The target is a sigma-70 family RNA polymerase sigma factor from Alistipes sp., or possibly one domain of it. Its binding site is mostly helical, with a hydrophobic patch bordered by polar and positively charged side chains.

Target sequence: MSDNRRIVEALKTGDEETFKEVYTAFCAPLRHYATTILQNEQAAYEVVQDVFTAVWLNRKRLDAAKPLRNYLLRAVHNNSLRLLKYDEARRRREISAAAELHGGWDQEKEVPPPELAPAISRLPEQSRKVLLMSYWENKKNAAIATELSISVRTVETILYKVVKKLRGEIKKK

Starting design, a 75-residue minibinder: MSREERVERAIREADEILDEYEGMELDEELVERLEGLFSDRLWIVIQNGPRRTLRRFINTRYRRYREIVERYRRR

This is the structural model for those sequences.
């Protein structure tokens, strides 16, 4: 059994010591990676913290057959790019400068903004799974439907309602 | 093998992987395989390369990788 499988299986059972070991092993290289994208060490730190929070909250969804470090890398990359695009879009509105990347959320299946993590954690389990599979793991709706044994139409409905609800949370702020 | 040689090999292998998958008709299994192969090389660059090398890799090879995956997702 590979070390990755042992680690992921322990995380899925709620082993906090294993989670601490994973954090210790990967925090520094992931912060280095995020800093390379964001050119802002504090923002990189926050992205990495948010990713590890999401990993813990969704630990039962982890796939022991796949390298955990690659899952972490994808999540950090997507969150870093999203934050970079958000900062660029905000600065452009203030200075009228062109954006390098698109900004915002919900249009192109990018990872949700970090400030939505509390609202995402409060979603019903199935709704949270569907959201994360779509936006975090970049799975097509048909693949989500197959994996969860529900119809594609049901996946579409869940995503519509969840995205609409989360947009309402942003608006209240 | 030196850290620099490992990074150079990883970049070369990443280019070969991207060249191979760029022309393929992708499905979920192939996209997952691509992610694994590419991510293994990216980790080598993260752990062994200077920041400027990592930045260039992200802006070129990671961008190519994302374009391949996004083509699949948009179908």
């Amino acid at each position: 059994m590979s070390d990755n499988r042992r680690i992921v299986e322990a995380l899925k059972t709620g082993d906090e010591e294993t989670f601490k070991e994973v954090y210790t092993a990967f925090c520094a290289p992931l912060r280095h990676y995020a800093t390379t994208i964001l050119q802002n060490e504090q923002a990189a730190y926050e992205v990495v913290q948010d990713v590890f929070t999401a990993v813990w909250l969704n630990r039962k969804r982890l796939d022991a057959a796949k390298p955990l470090r690659n899952y972490l890398l994808r999540a950090v990359h997507n969150n870093s790019l999203r934050l970079l695009k958000y900062d660029e879009a905000r600065r452009r509105r203030e200075i009228s400068a062109a954006a390098e990347l698109h900004g915002g959320w919900d249009q192109e299946k990018e990872v949700p903004p970090p400030e939505l993590a509390p609202a995402i954690s409060r979603l019903p389990e199935q709704s949270r799974k569907v959201l994360l599979m779509s936006y975090w793991e970049n799975k097509k709706n048909a693949a989500i439907a197959t994996e969860l044994s529900i119809s594609v139409r049901t996946v579409e409905t869940i995503l519509y309602k969840v995205v609409k609800k989360l947009r309402g949370e942003i608006k209240k702020k | 093998m030196s850290r620099e040689e490992r990074v150079e090999r990883a970049i070369r292998e990443a280019d070969e992987i991207l060249d191979e998958y760029e022309g393929m008709e992708l499905d979920e299994e192939l996209v997952e395989r691509l992610e694994g192969l590419f991510s293994d090389r990216l980790w080598i660059v993260i752990q062994n390369g200077p920041r400027r090398t990592l930045r260039r890799f992200i802006n070129t090879r990671y961008r190519r990788y994302r374009e391949i995956v996004e083509r699949y997702r948009r179908r």

The binder's second and third helices face the site. All structures and outcomes here are computed predictions, judged at the interface rather than measured. Each round makes substitutions in the parent sequence, the best design so far, and is compared with it.

## Round 1: Y72H

Binder Y72, in helix 3, packs against target K140 and hydrogen-bonds to it through the backbone. The calculation strongly disfavors Y72H. Histidine makes no steady contact, and binder W43 loses a hydrogen bond to the target's R69 backbone, though the link between these changes is unclear.

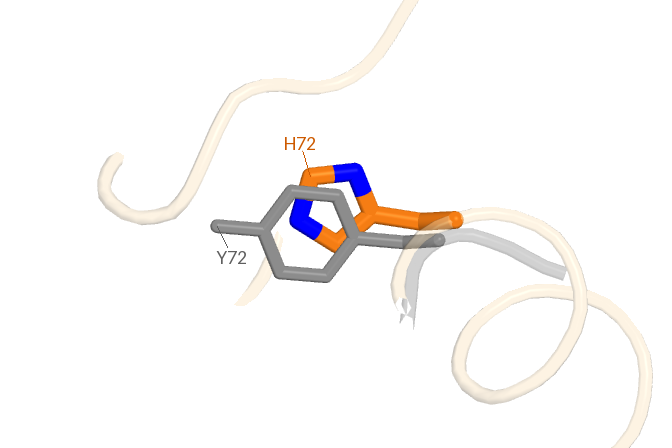
Y72H, with no target residue near enough to draw; close-ups show old side chains in gray, new ones in orange and target residues in blue. In every panel, a dashed line is a polar contact in that particular model; some don't hold up in repeat predictions, and the text doesn't count them.

## Round 2: I46Y/R73S

Binder I46 rests on target P29, Y33 and L73, while binder R73 packs and hydrogen-bonds with target N138. The pair is heavily disfavored, and no reliable binding pose emerges. Tyrosine may be too bulky here, but either substitution could be responsible.

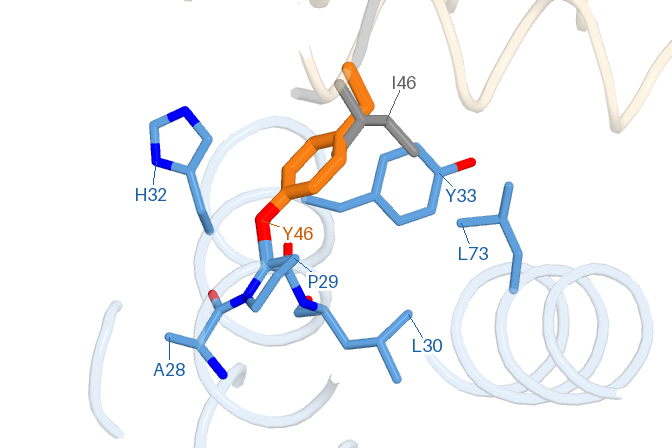
I46Y beside target P29, Y33 and L73.

## Round 3: L54F/R55E/Y72F/R73I

In helix 3, L54 touches target Y33 and T36, R55 touches T36, and Y72 and R73 meet target K140 and N138. This set is also strongly disfavored. The model cannot place the binder with confidence, leaving the cause unresolved.

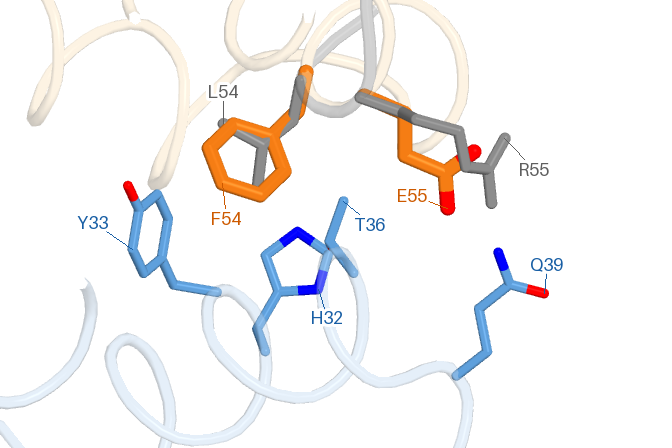
L54F/R55E overlaid on the parent's pose, near target Y33 and T36.

## Round 4: Y72A

Y72A removes the ring lying against target K140. The calculation is essentially indifferent, and the parent sequence stays. Alanine, like histidine, has no steady contact, so losing K140 is unlikely to explain round 1.

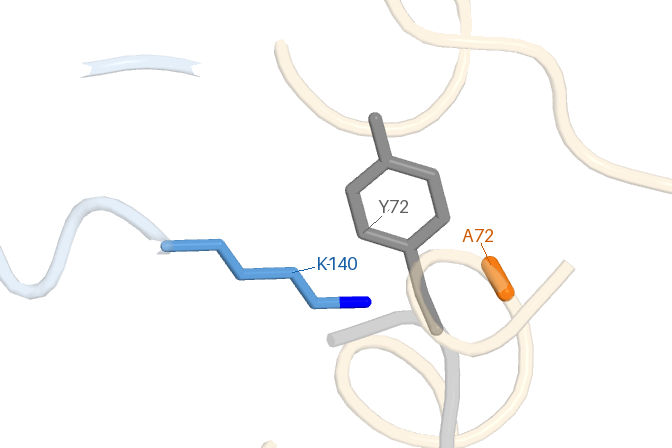
Y72A with target K140.

## Round 5: G36N

Binder G36, in helix 2, only grazes target N70. G36N is favored and becomes the parent sequence. Asparagine packs on target P67 and hydrogen-bonds to N70, an amide pairing that glycine's missing side chain cannot offer. This apparently outweighs a lost salt bridge between binder E32 and target K66.

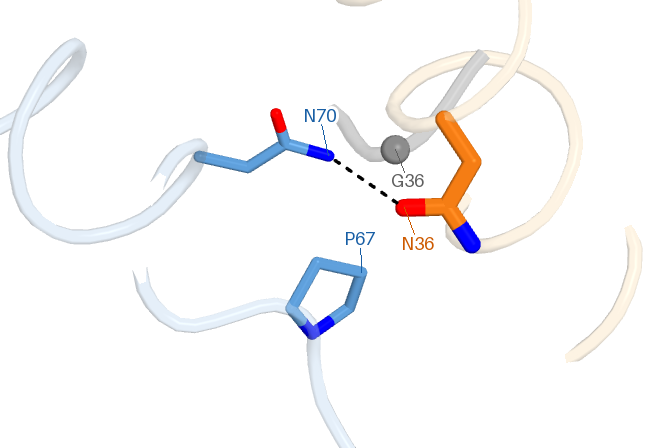
G36N beside target P67 and N70.

## Round 6: D40N/L54I/I58A/Y62E

Binder D40 forms a salt bridge with target R69. L54 and I58 cover target Y33 and T36, with I58 also reaching I37, and Y62 leans on target H77. The calculation disfavors the combination by a wide margin.

I54 keeps its partners and E62 hydrogen-bonds to H77, but N40 offers R69 only a neutral hydrogen bond, and A58 scarcely reaches the target. Weaker charge pairing and thinner packing may both contribute.

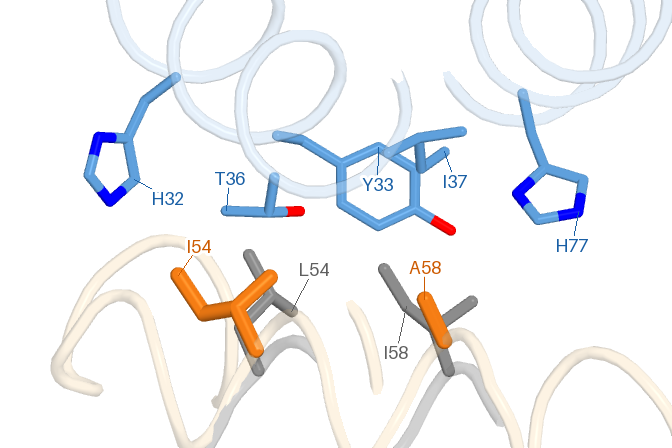
L54I/I58A near target Y33, T36 and I37.

## Round 7: R66F

Binder R66, in helix 3, has no steady partner on the target. R66F is disfavored. Phenylalanine finds no partner either, so the contacts do not explain the result.

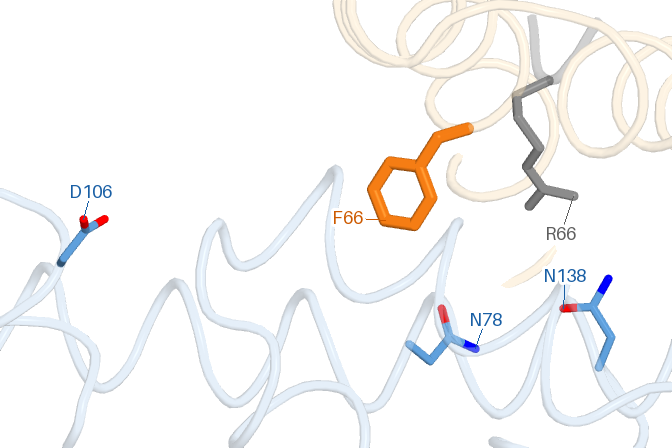
R66F with target N78, D106 and N138.

## Round 8: I46Q

I46Q alone replaces the helix 2 side chain nestled against target P29 and Y33. It is strongly disfavored, with no dependable pose. A polar amide probably suits these nonpolar rings poorly. Together with round 2, this suggests a preference for a compact hydrophobic residue.

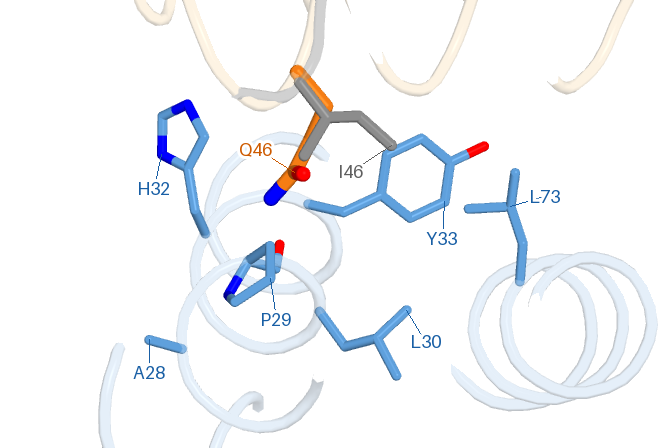
I46Q overlaid on the parent's pose, near target P29, Y33 and L73.

## Round 9: S39L/R51Q

Binder S39 touches target N70, and binder R51 lies along target T35 and T36. The calculation favors the pair, and both enter the parent sequence.

L39 still packs on N70, while Q51 meets H32 and T36. Leucine offers more nonpolar surface, and glutamine removes a charge, but their effects cannot be separated. The gain comes despite lost packing on target P67, L30 and L73.

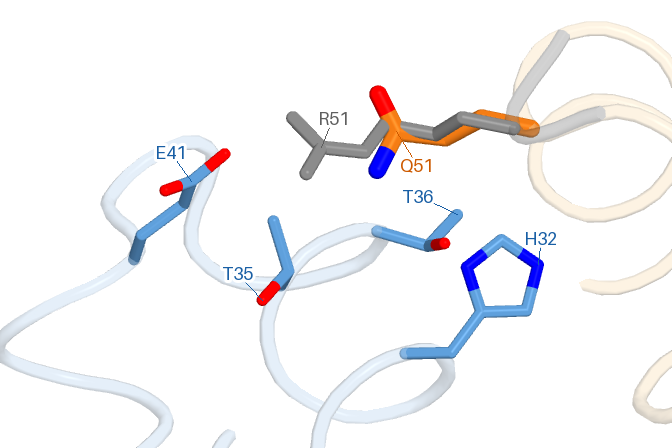
R51Q beside target H32, T35 and T36.

## Round 10: L39D/W43D/R55T/R73E

Binder W43 spans target F26, P29, R69 and L73. L39 touches target N70, R55 touches T36, and R73 touches N138 and K139. The variant is heavily disfavored and has no trustworthy pose. Putting a charged aspartate on the hydrophobic patch in place of tryptophan is a plausible cause, though not an isolated one.

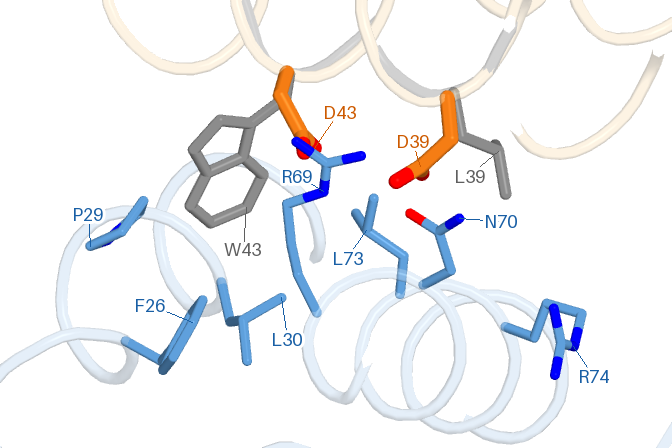
W43D/L39D overlaid on the parent's pose, near target F26, P29, N70 and L73.

## Round 11: E35A/L39I/W43F/R73A

Binder E35 currently hydrogen-bonds to target N138, and L39, W43 and R73 sit as just described. Together, these substitutions are strongly disfavored by the calculation.

I39 adds contact with target L73, but the smaller ring of F43 misses P29, and both alanines hardly reach the target. The cost may be shared among these losses.

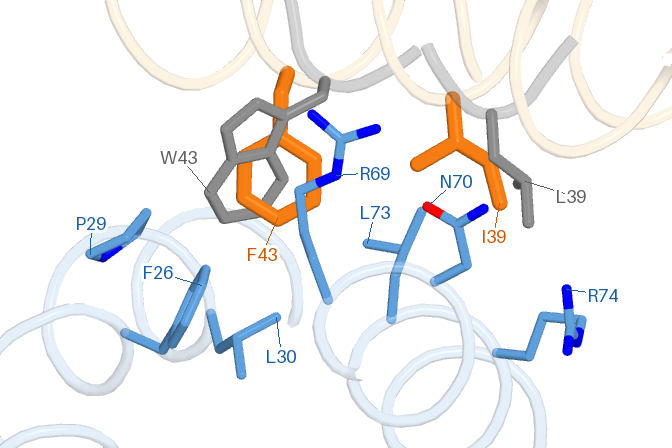
W43F/L39I among target F26, P29, N70 and L73.

## Round 12: E32D/G49W/I58F/R74W

Binder E32, loop residue G49 and R74 only brush target K66, H32 and N141, respectively, while I58 packs on Y33 and T36. The set is sharply disfavored, leaving the pose uncertain. Three large aromatics could crowd the interface, or the loop may need glycine's flexibility.

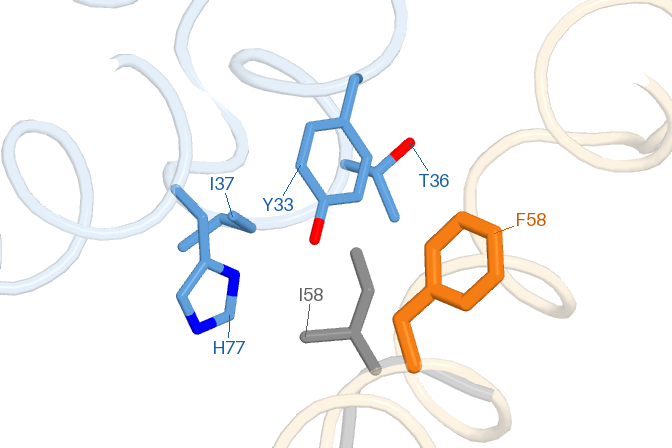
I58F near target Y33, T36 and I37.

## Round 13: N36R/L39V

Binder N36 hydrogen-bonds to target N70, and L39 packs against the same residue. The calculation strongly disfavors this pair. Valine retains the packing, but arginine has no steady contact and the binder shifts. Losing the hydrogen bond may matter, consistent with round 5, and regained packing on target L30 and L73 does not compensate.

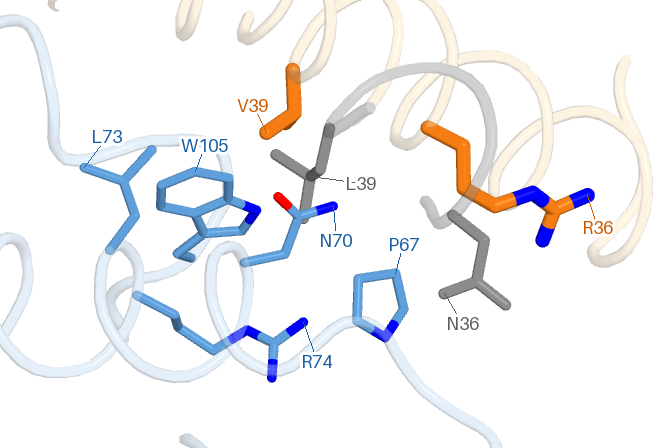
L39V/N36R near target P67, N70 and R74.

## Round 14: F38I/R52P/L54V/I58L

Binder F38 and R52 lack steady target contacts, whereas L54 and I58 both cover Y33 and T36. The variant is neither favored nor disfavored, so the parent sequence stays.

I38 and P52 remain unengaged, V54 keeps both partners, and L58 meets Y33 and I37. This surface seems to tolerate some exchanges among aliphatic side chains.

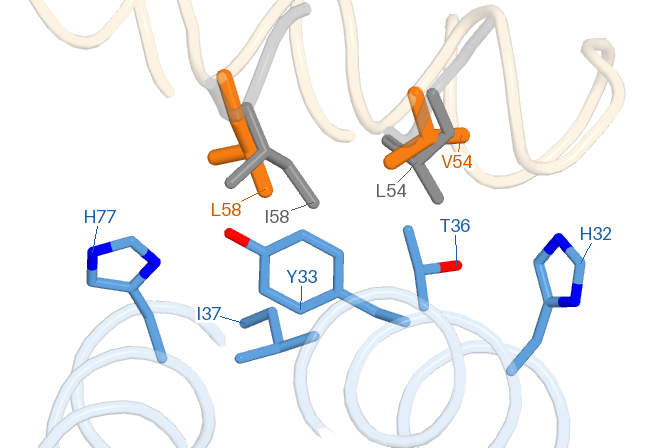
I58L/L54V against target Y33, T36 and I37.

## Round 15: Y62Q

Binder Y62 packs against target H77. Y62Q makes little difference to the calculation and is not carried forward. Glutamine hydrogen-bonds to target Y33 and H77, perhaps an even trade for the ring's packing.

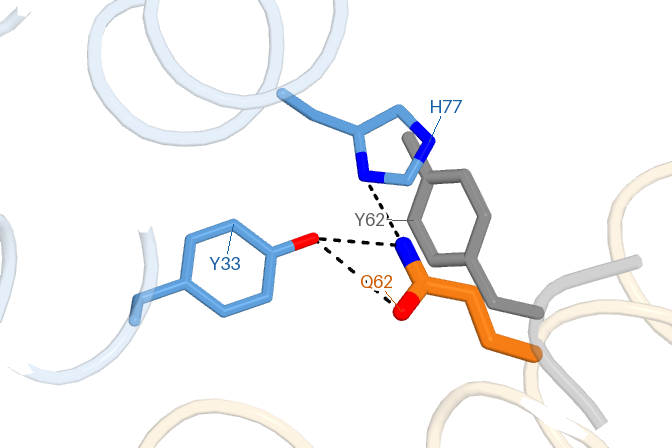
Y62Q with target Y33 and H77.

## Round 16: I11F/E20R/L39F/I58L

I11 and E20, in helix 1, make no steady target contact. L39 touches target N70, and I58 touches Y33 and T36. The combination is favored, and all four substitutions are kept.

F11 and R20 remain unengaged, but F39 spreads across target N70, L73 and R74. L58 keeps Y33, and binder G49 gains a backbone hydrogen bond to target H32, while packing on T36 thins. The broad ring at position 39 is a plausible contributor, but it is not tested alone.

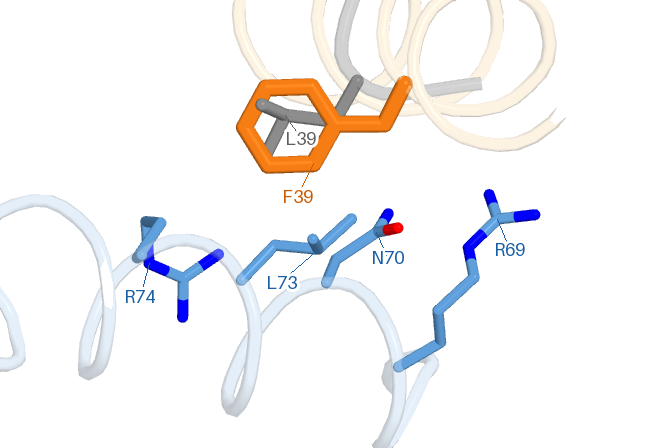
L39F beside target N70, L73 and R74.

## What this target wants

The best design overall comes from round 16 and carries I11F/E20R/G36N/S39F/R51Q/I58L. The calculation strongly favors it over the start, and its predicted interface is confident.

Final sequence: MSREERVERAFREADEILDRYEGMELDEELVERLENLFFDRLWIVIQNGPQRTLRRFLNTRYRRYREIVERYRRR

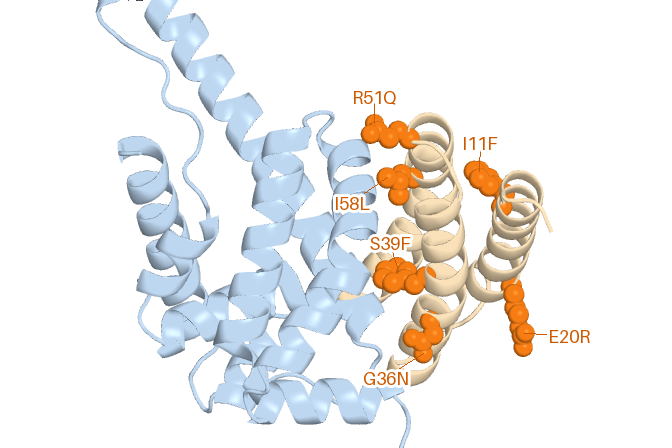
The final complex, with the target in pale blue, the binder in pale orange and side chains that differ from the start as orange spheres.

The predictions favor a hydrophobic center on helix 2, with W43 over target F26, P29, R69 and L73, and a compact I46 against P29 and Y33. Binder L42, L54 and L58 also cover Y33, and the latter two positions appear to accept similar aliphatic residues.

Around that center, the favored design has an asparagine at 36 hydrogen-bonding to target N70, a large hydrophobic residue at 39, and acidic E35 and D40 paired with target R74 and R69. Binder G49 and Q51 meet target H32. Position 62 accepts tyrosine or glutamine against H77, and the ring at 72 appears dispensable.

The calculation argues against glutamine at 46, phenylalanine at 66 and histidine at 72. More tentatively, since these changes come only in combinations, it discourages shrinking W43, putting alanine at 58, neutralizing E35 or D40, replacing N36 with arginine, and adding bulky rings at 46, 49, 54 or 58.